The target is a phosphoesterase.

Target sequence: MKKILLISDTHGYLDPRLMPHITWADEVWHAGDIGKESVLDAIEALKPVRAVWGNIDSGEMRRRLKEELRFDCEGMDVWMTHIGGYPGRYDRRIVERLKKDPPGMFICGHSHILKVIYDKNLQLLHVNPGAAGKHGIHHVITAIRMEIDQGKVKELSIVEWPRKNISGSDPSNEPTPRLSGSPEGQE

Starting antibody Fv, numbered sequentially along its heavy (H:) and light (L:) chains: VH: EVQLVQSGAEVKKPGESLKISCKGSGYTITVAFIGWVRQMPGKGLEWMGMIDLLEGETRYSPSFQGQVTISADKSITTAYLQWSSLKASDTAMYYCAKFGHPGIDLEGRPWGQGTLVTVSS VL: DIVMTQTPLSSPVTLGQPASISCRSSQSLLDSDGENQLSWLQQRPGQPPRLLIYKASDRESGVPDRFSGSGAGTDFTLKISRVEAEDVGVYYCMQERYLPYTFGGGTKVEIK

Predicted complex (target, then binder):
Amino acid sequence: MKKILLISDTHGYLDPRLMPHITWADEVWHAGDIGKESVLDAIEALKPVRAVWGNIDSGEMRRRLKEELRFDCEGMDVWMTHIGGYPGRYDRRIVERLKKDPPGMFICGHSHILKVIYDKNLQLLHVNPGAAGKHGIHHVITAIRMEIDQGKVKELSIVEWPRKNISGSDPSNEPTPRLSGSPEGQE
Amino acid sequence: EVQLVQSGAEVKKPGESLKISCKGSGYTITVAFIGWVRQMPGKGLEWMGMIDLLEGETRYSPSFQGQVTISADKSITTAYLQWSSLKASDTAMYYCAKFGHPGIDLEGRPWGQGTLVTVSS
Amino acid sequence: DIVMTQTPLSSPVTLGQPASISCRSSQSLLDSDGENQLSWLQQRPGQPPRLLIYKASDRESGVPDRFSGSGAGTDFTLKISRVEAEDVGVYYCMQERYLPYTFGGGTKVEIK
């Protein structure tokens, strides 16, 4: 079983509130628009990382990373690319390849809109973690935590915070969400 | 490990409104349906309906459609069961539980501890 | 609505002896992915229901291996290989194949 933190669209900013979730994870997957190599370097210092470049990433980042990754995780066939669309509206670059050789999981970023959609026609889980950075028009910062084993997603949960910096103004607003699948652990 | 914690017991009169809650542990939103199950005194279990915590889509048993409202607040991982006008026949134990979601081979199907609702004049 | 028929209604057993509970559905519970959408729940006296078995035969984490589920399609069985004092309670089957989800009527397991 593997614990995955999935993020995207950091746009050069690694939010400190992600740190407990990076600590929880066995691996961090980044679906692109990383923004700065310092973001990727900071994550890699803590955990193994799988990442693709996105449309805003520089030539240096594109030399370091691939546009797409296809890999196995605990028996799950995973395909990650930054711009890939969603079920019913897959990107033209992807759609024919996806139909011919569908993965178990298809991960995208780009839209900044969190999605978890099962495509019954291709029998795949489409996942977009939304945006984890402070750039863009969306009011929330999101990430996805997944537990994968035996070729299946065993648990999937969403981590969500307001994008605006809230310092001491509202006691009902927890800045550090509690981790799903607490480290009380296995036997 | 996901836990579901329900709001406390309620003693009500016929005609009153009521909203009871079912909160998942922490601030993470589990991608699942949260459903409500009624157990009348001395009786078995009845599925009332469920809600997708992520998308807000509700599904009702025909027997409960129009009798209750199921809702959620995903920002606090909470589902609700609500009556606009309680009847004495609504006296029961109400449980929430986690139900399956497409594409997730759900392990851990927690049940809440139950909320006893007593409706009497 | 899928009718779930449980037998027996009551199962008094001697401590340490096996118990077997049957559940029959009015329609097949096999889904398009080849999984039987049948669960077994235990409700101890004064307690909420607890999941024991899902997908007909898969044991939930933390459930003792003396509990086993079997069957497919319309016929399912829950077995307790050696009944212990804490196994007293009511056992329900539940189907998740078709809306509305439905439960069996329950089987009371008690020590003779």

All structures and changes in binding described here are computer predictions, not laboratory measurements.

What does H:V31→I do? This CDR-H1 valine rests against target V116, L156 and I158, and its backbone hydrogen-bonds to that of L156.

Result: The predicted effect is neutral, so the start remains the working design. Isoleucine keeps the same contacts while the pose shifts, perhaps to accommodate the extra carbon.

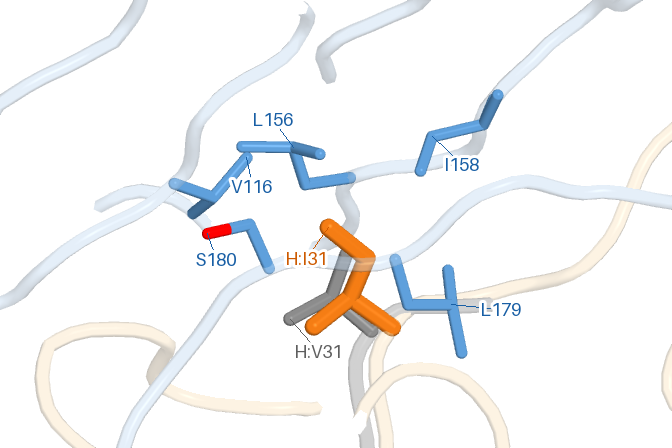
H:V31→I, with the old side chain gray, the new one orange, and target residues including V116, L156 and I158 blue. In every panel, a dashed line is a polar contact in that particular model; only those that persist from model to model count as bonds in the text.

What about H:I29→N, in the same loop? The isoleucine packs against target I158 and shares a backbone hydrogen bond with it.

Result: The mutant comes out far behind in the prediction, with no reliable pose. Asparagine could offer the same backbone bond, so lost hydrophobic packing is the likely cause.

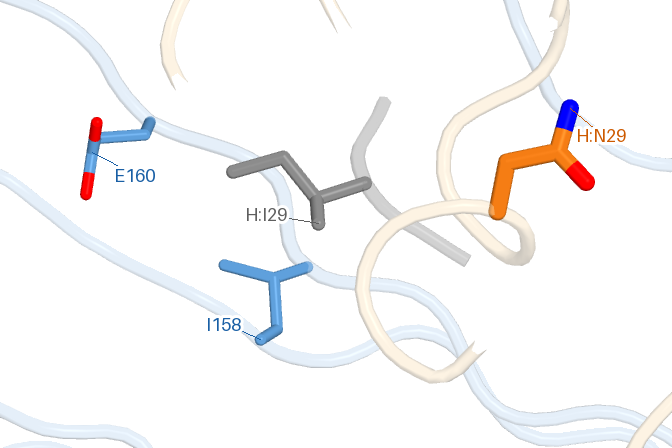
H:I29→N beside target I158 and E160.

How does CDR-H3 respond to H:I104→M + H:D105→Q? The isoleucine touches target L156, while the aspartate forms salt bridges with target K152 and K154 and a backbone bond with V153.

Result: The predicted effect is negative, and the binder's placement is uncertain. Removing an acid beside lysines plausibly hurts, but the more flexible methionine may contribute too.

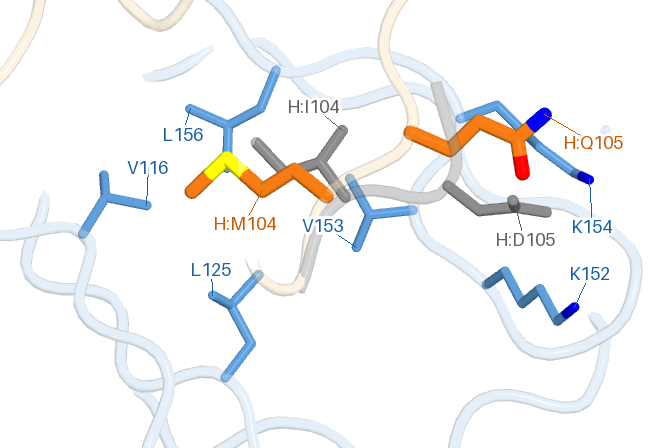
H:I104→M + H:D105→Q near target K152, V153, K154 and L156.

What happens with H:I29→F, which replaces the branched side chain on target I158 with an aromatic ring?

Result: This mutant comes out ahead in the prediction and becomes the working design. Phenylalanine keeps the packing and the backbone bond. The pose shifts, bringing H:I104 against target V153 and adding hydrogen bonds from H:T30 to target S157 and from L:S32 to target Q123. The benefit may therefore lie in how the whole binder sits.

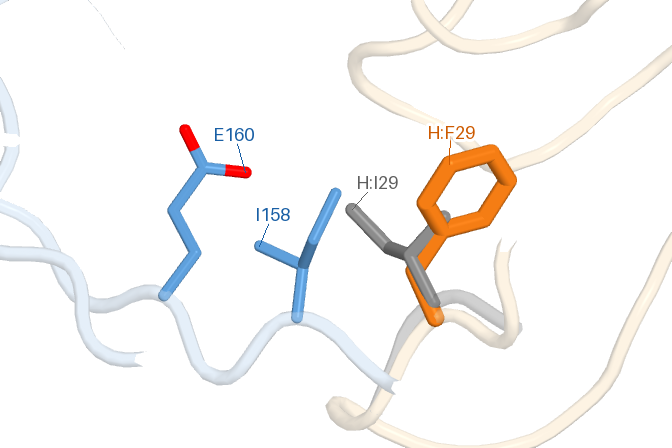
H:I29→F beside target I158 and E160.

Does reversing a charge with H:E107→K matter? This CDR-H3 glutamate lies against target K154.

Result: The prediction is about level, and the swap is not kept. The lysine makes a salt bridge with target E147 and a backbone bond with K154 in a shifted pose. These contacts do not explain the lack of gain.

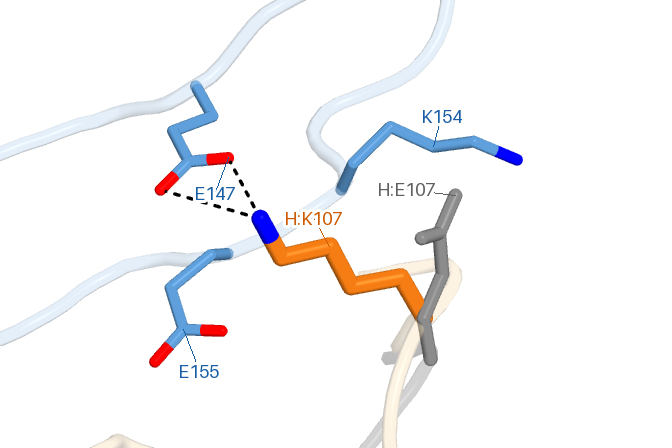
H:E107→K with target E147, K154 and E155.

What follows from H:F29→V + H:P102→F + H:G103→N? The phenylalanine sits on target I158. In CDR-H3, the proline rests on target Y118, and the glycine just grazes Y118, L125 and V153.

Result: The predicted effect is strongly negative, and no dependable pose emerges. Reduced packing at H:29 or crowding in CDR-H3 could be responsible, but the swaps cannot be separated.

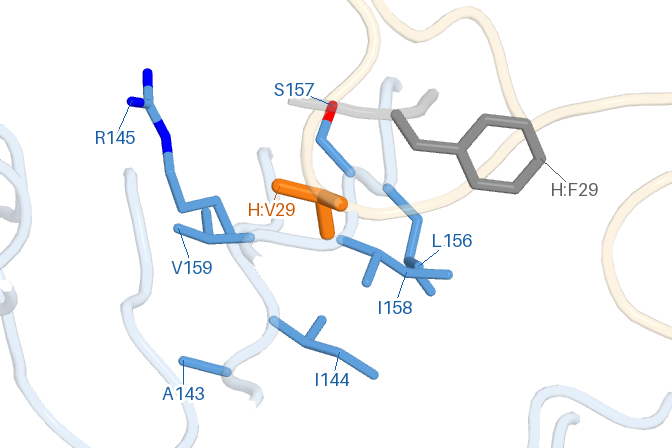
H:F29→V near target L156, S157, I158 and V159.

And H:I104→T alone? In the working design, this isoleucine nestles against target V153 and L156.

Result: The mutant falls far behind in the prediction and cannot be placed with confidence. Threonine is also branched, but it is smaller and carries a hydroxyl, probably a poor match for these nonpolar neighbours.

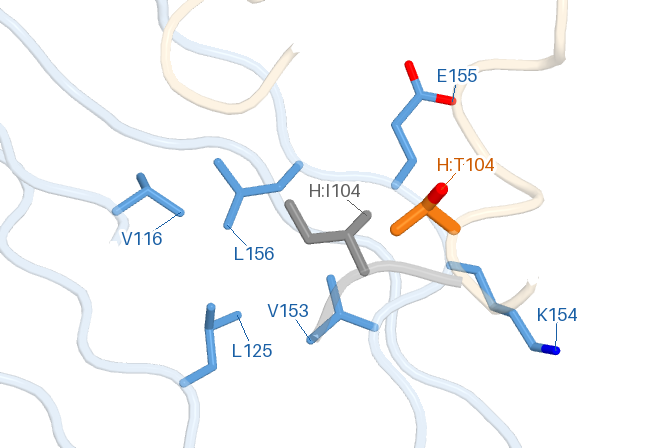
H:I104→T among target V116, L125, V153 and L156.

Where does H:F29→I + H:G103→Y lead? It restores the starting residue at target I158 and puts a ring on the glycine that brushes target Y118, L125 and V153.

Result: The predicted effect is large and negative, leaving the pose unresolved. The start has a defined pose with H:I29, so suspicion falls mainly on the tyrosine, which may not fit.

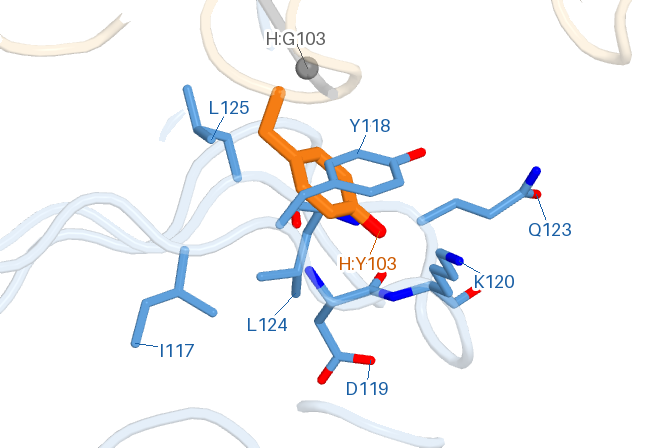
H:G103→Y near target Y118, Q123 and L125.

How does H:F29→K + H:D105→E fare? The phenylalanine contacts target I158. The aspartate now leans on target K152, bonds to the backbone of V153 and pairs its charge with K154.

Result: It lands far behind in the prediction, without a trustworthy pose. Glutamate preserves the negative charge, so lysine beside the hydrophobic target I158 is the likelier problem, though neither swap is isolated.

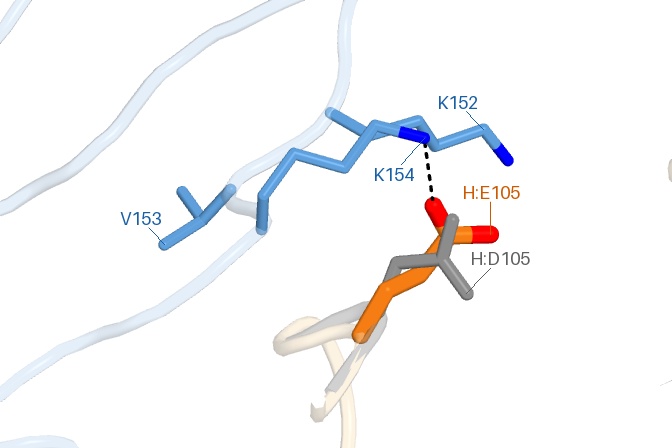
H:D105→E with target K152, V153 and K154.

What does H:V31→I do now that H:F29 is present? The valine still touches target V116, L156 and I158 and bonds to the backbone of L156.

Result: This time the predicted effect is strongly negative, with no settled pose. The fit adopted with H:F29 may leave no room for an extra carbon. A swap tolerated in one design need not be tolerated in another.

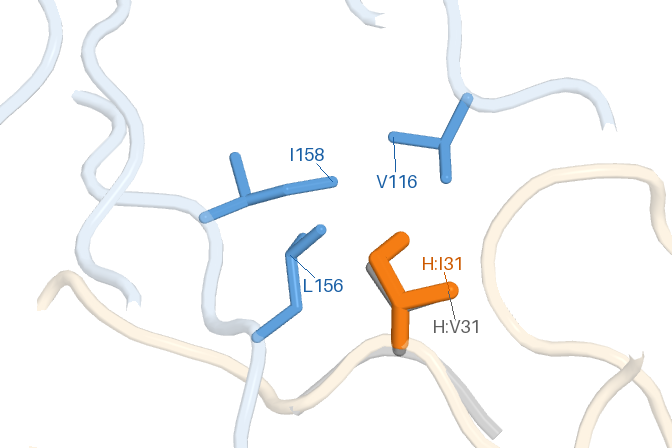
H:V31→I against target V116, L156 and I158.

What comes of H:G103→L + H:I104→Q? The glycine skims target Y118, L125 and V153, while the isoleucine presses on V153 and L156.

Result: The pair comes out far behind in the prediction, and its contacts cannot be read reliably. Added bulk at H:103, a polar amide at H:104, or both may disturb the fit to this hydrophobic patch.

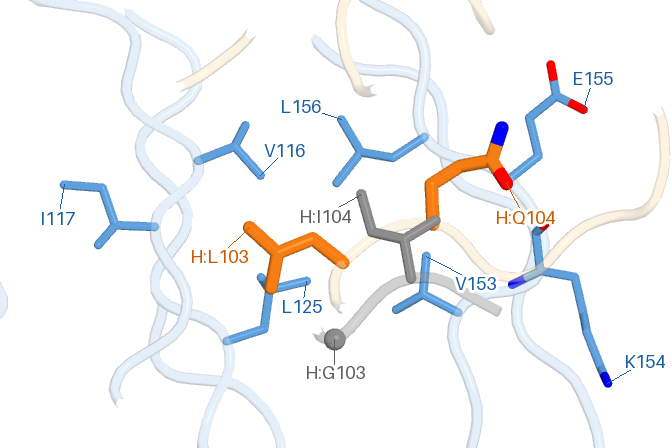
H:G103→L + H:I104→Q near target L125, V153 and L156.

What of H:F29→I + H:G103→W? Isoleucine again replaces the ring on target I158, and tryptophan replaces the glycine beside target Y118, L125 and V153.

Result: The predicted effect is heavily negative, with no convincing placement. Every mutant that replaces H:G103 has fared badly. Each carries other swaps, but the pattern suggests a tight space or a backbone shape that requires glycine.

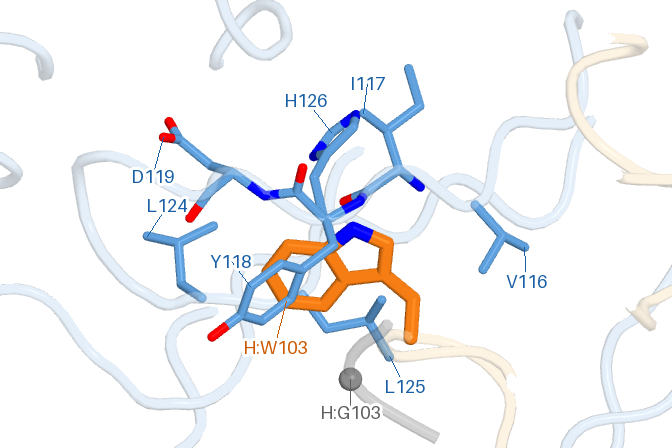
H:G103→W near target V116, Y118 and L125.

What should we expect from H:Y27→N + H:E107→K? The CDR-H1 tyrosine touches target E174 and P177 in the start but has no stable contact in the working design. The glutamate lies against target K154.

Result: The predicted effect is positive, and both swaps enter the working design. H:K107 again forms a salt bridge with target E147 and a backbone bond with K154, while L:S32 loses its bond to target Q123. Since the lysine alone is neutral, H:N27 appears to matter, by itself or in combination. It finds no lasting partner, so the contacts do not say why.

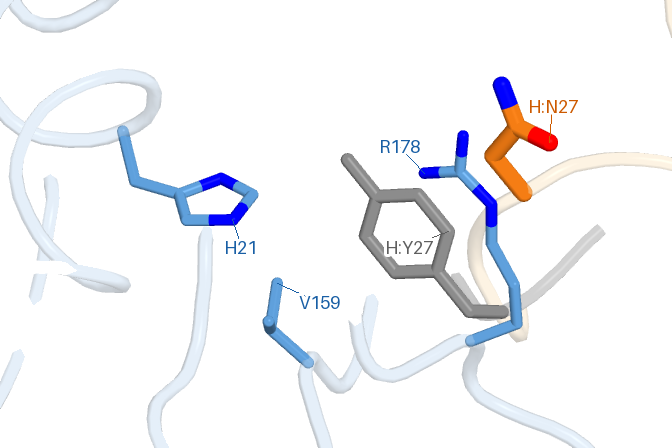
H:Y27→N with target H21, V159 and R178.

How about H:G100→P + H:D105→E + L:D58→N? Neither the CDR-H3 glycine nor the CDR-L2 aspartate touches the target consistently, while H:D105 engages target K152, V153 and K154.

Result: This mutant comes out far ahead in the prediction and becomes the working design. H:E105 keeps the aspartate's packing, backbone bond and salt bridge, and the other new residues still make no regular contact. As the pose shifts, H:H101 meets target V116, and H:I104 reaches target L125 and E155. H:K107 loses its backbone bond, and L:D33 loses a salt bridge with target K152. Proline may stiffen the loop, and glutamate's reach may let it settle differently, but no single swap can take the credit.

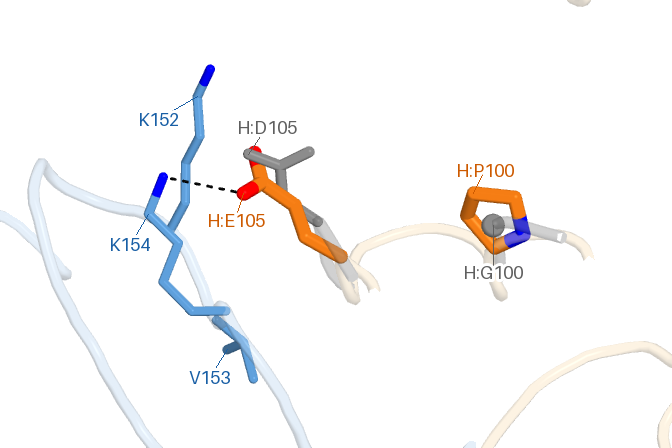
H:G100→P + H:D105→E with target K152, V153 and K154.

What changes with H:H101→R, at the CDR-H3 histidine now resting on target V116?

Result: The prediction is essentially unchanged, so histidine stays. Arginine trades the packing for a hydrogen bond to the backbone of target V116, while H:V31 and H:E55 lose their contacts with that residue. Elsewhere, H:T28 meets target R145, and L:D33 bonds to target Q123. The gains and losses may cancel.

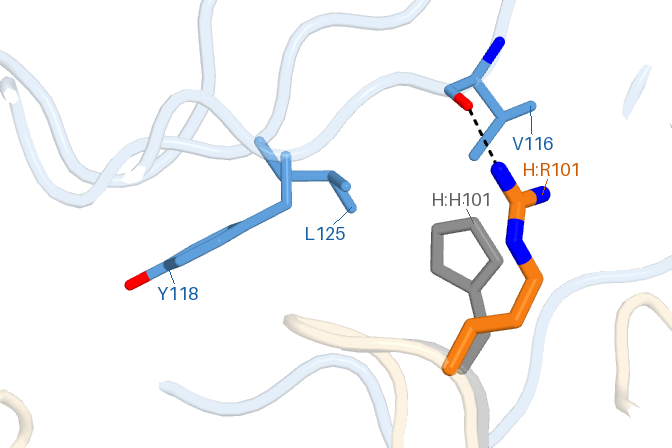
H:H101→R near target V116, Y118 and L125.

The best design overall carries H:Y27→N + H:I29→F + H:G100→P + H:D105→E + H:E107→K + L:D58→N. It comes out far ahead of the start in the prediction, with a confidently modelled interface.

Final sequence: VH: EVQLVQSGAEVKKPGESLKISCKGSGNTFTVAFIGWVRQMPGKGLEWMGMIDLLEGETRYSPSFQGQVTISADKSITTAYLQWSSLKASDTAMYYCAKFPHPGIELKGRPWGQGTLVTVSS VL: DIVMTQTPLSSPVTLGQPASISCRSSQSLLDSDGENQLSWLQQRPGQPPRLLIYKASNRESGVPDRFSGSGAGTDFTLKISRVEAEDVGVYYCMQERYLPYTFGGGTKVEIK

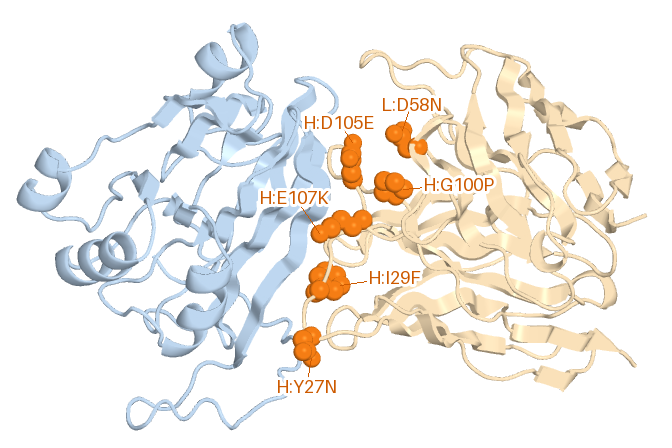
The whole final complex, with the target pale blue, the binder pale orange and the side chains that differ from the start as orange spheres.

So what does this target want from a binder? The predictions favor backbone hydrogen bonds along its K152–V159 strand, supported by hydrophobic packing. Phenylalanine is the best residue tried at H:29, against target I158, and with it valine is preferred at H:31. H:L54 covers target L114, V116 and I158, H:P102 rests on target Y118, and isoleucine at H:104 suits the patch formed by target L125, V153 and L156.

Around this core, the favored design has complementary charges: acids at H:105 and L:35 for target K154 and K152, and lysine at H:107 for target E147. It also includes H:N27, H:P100 and L:N58, whose individual contributions are unresolved. The predictions argue against polar residues at H:29 or H:104 and extra bulk at H:31 alongside H:F29. Less certainly, because those swaps come in combinations, they discourage replacing H:G103 or removing the charge at H:105.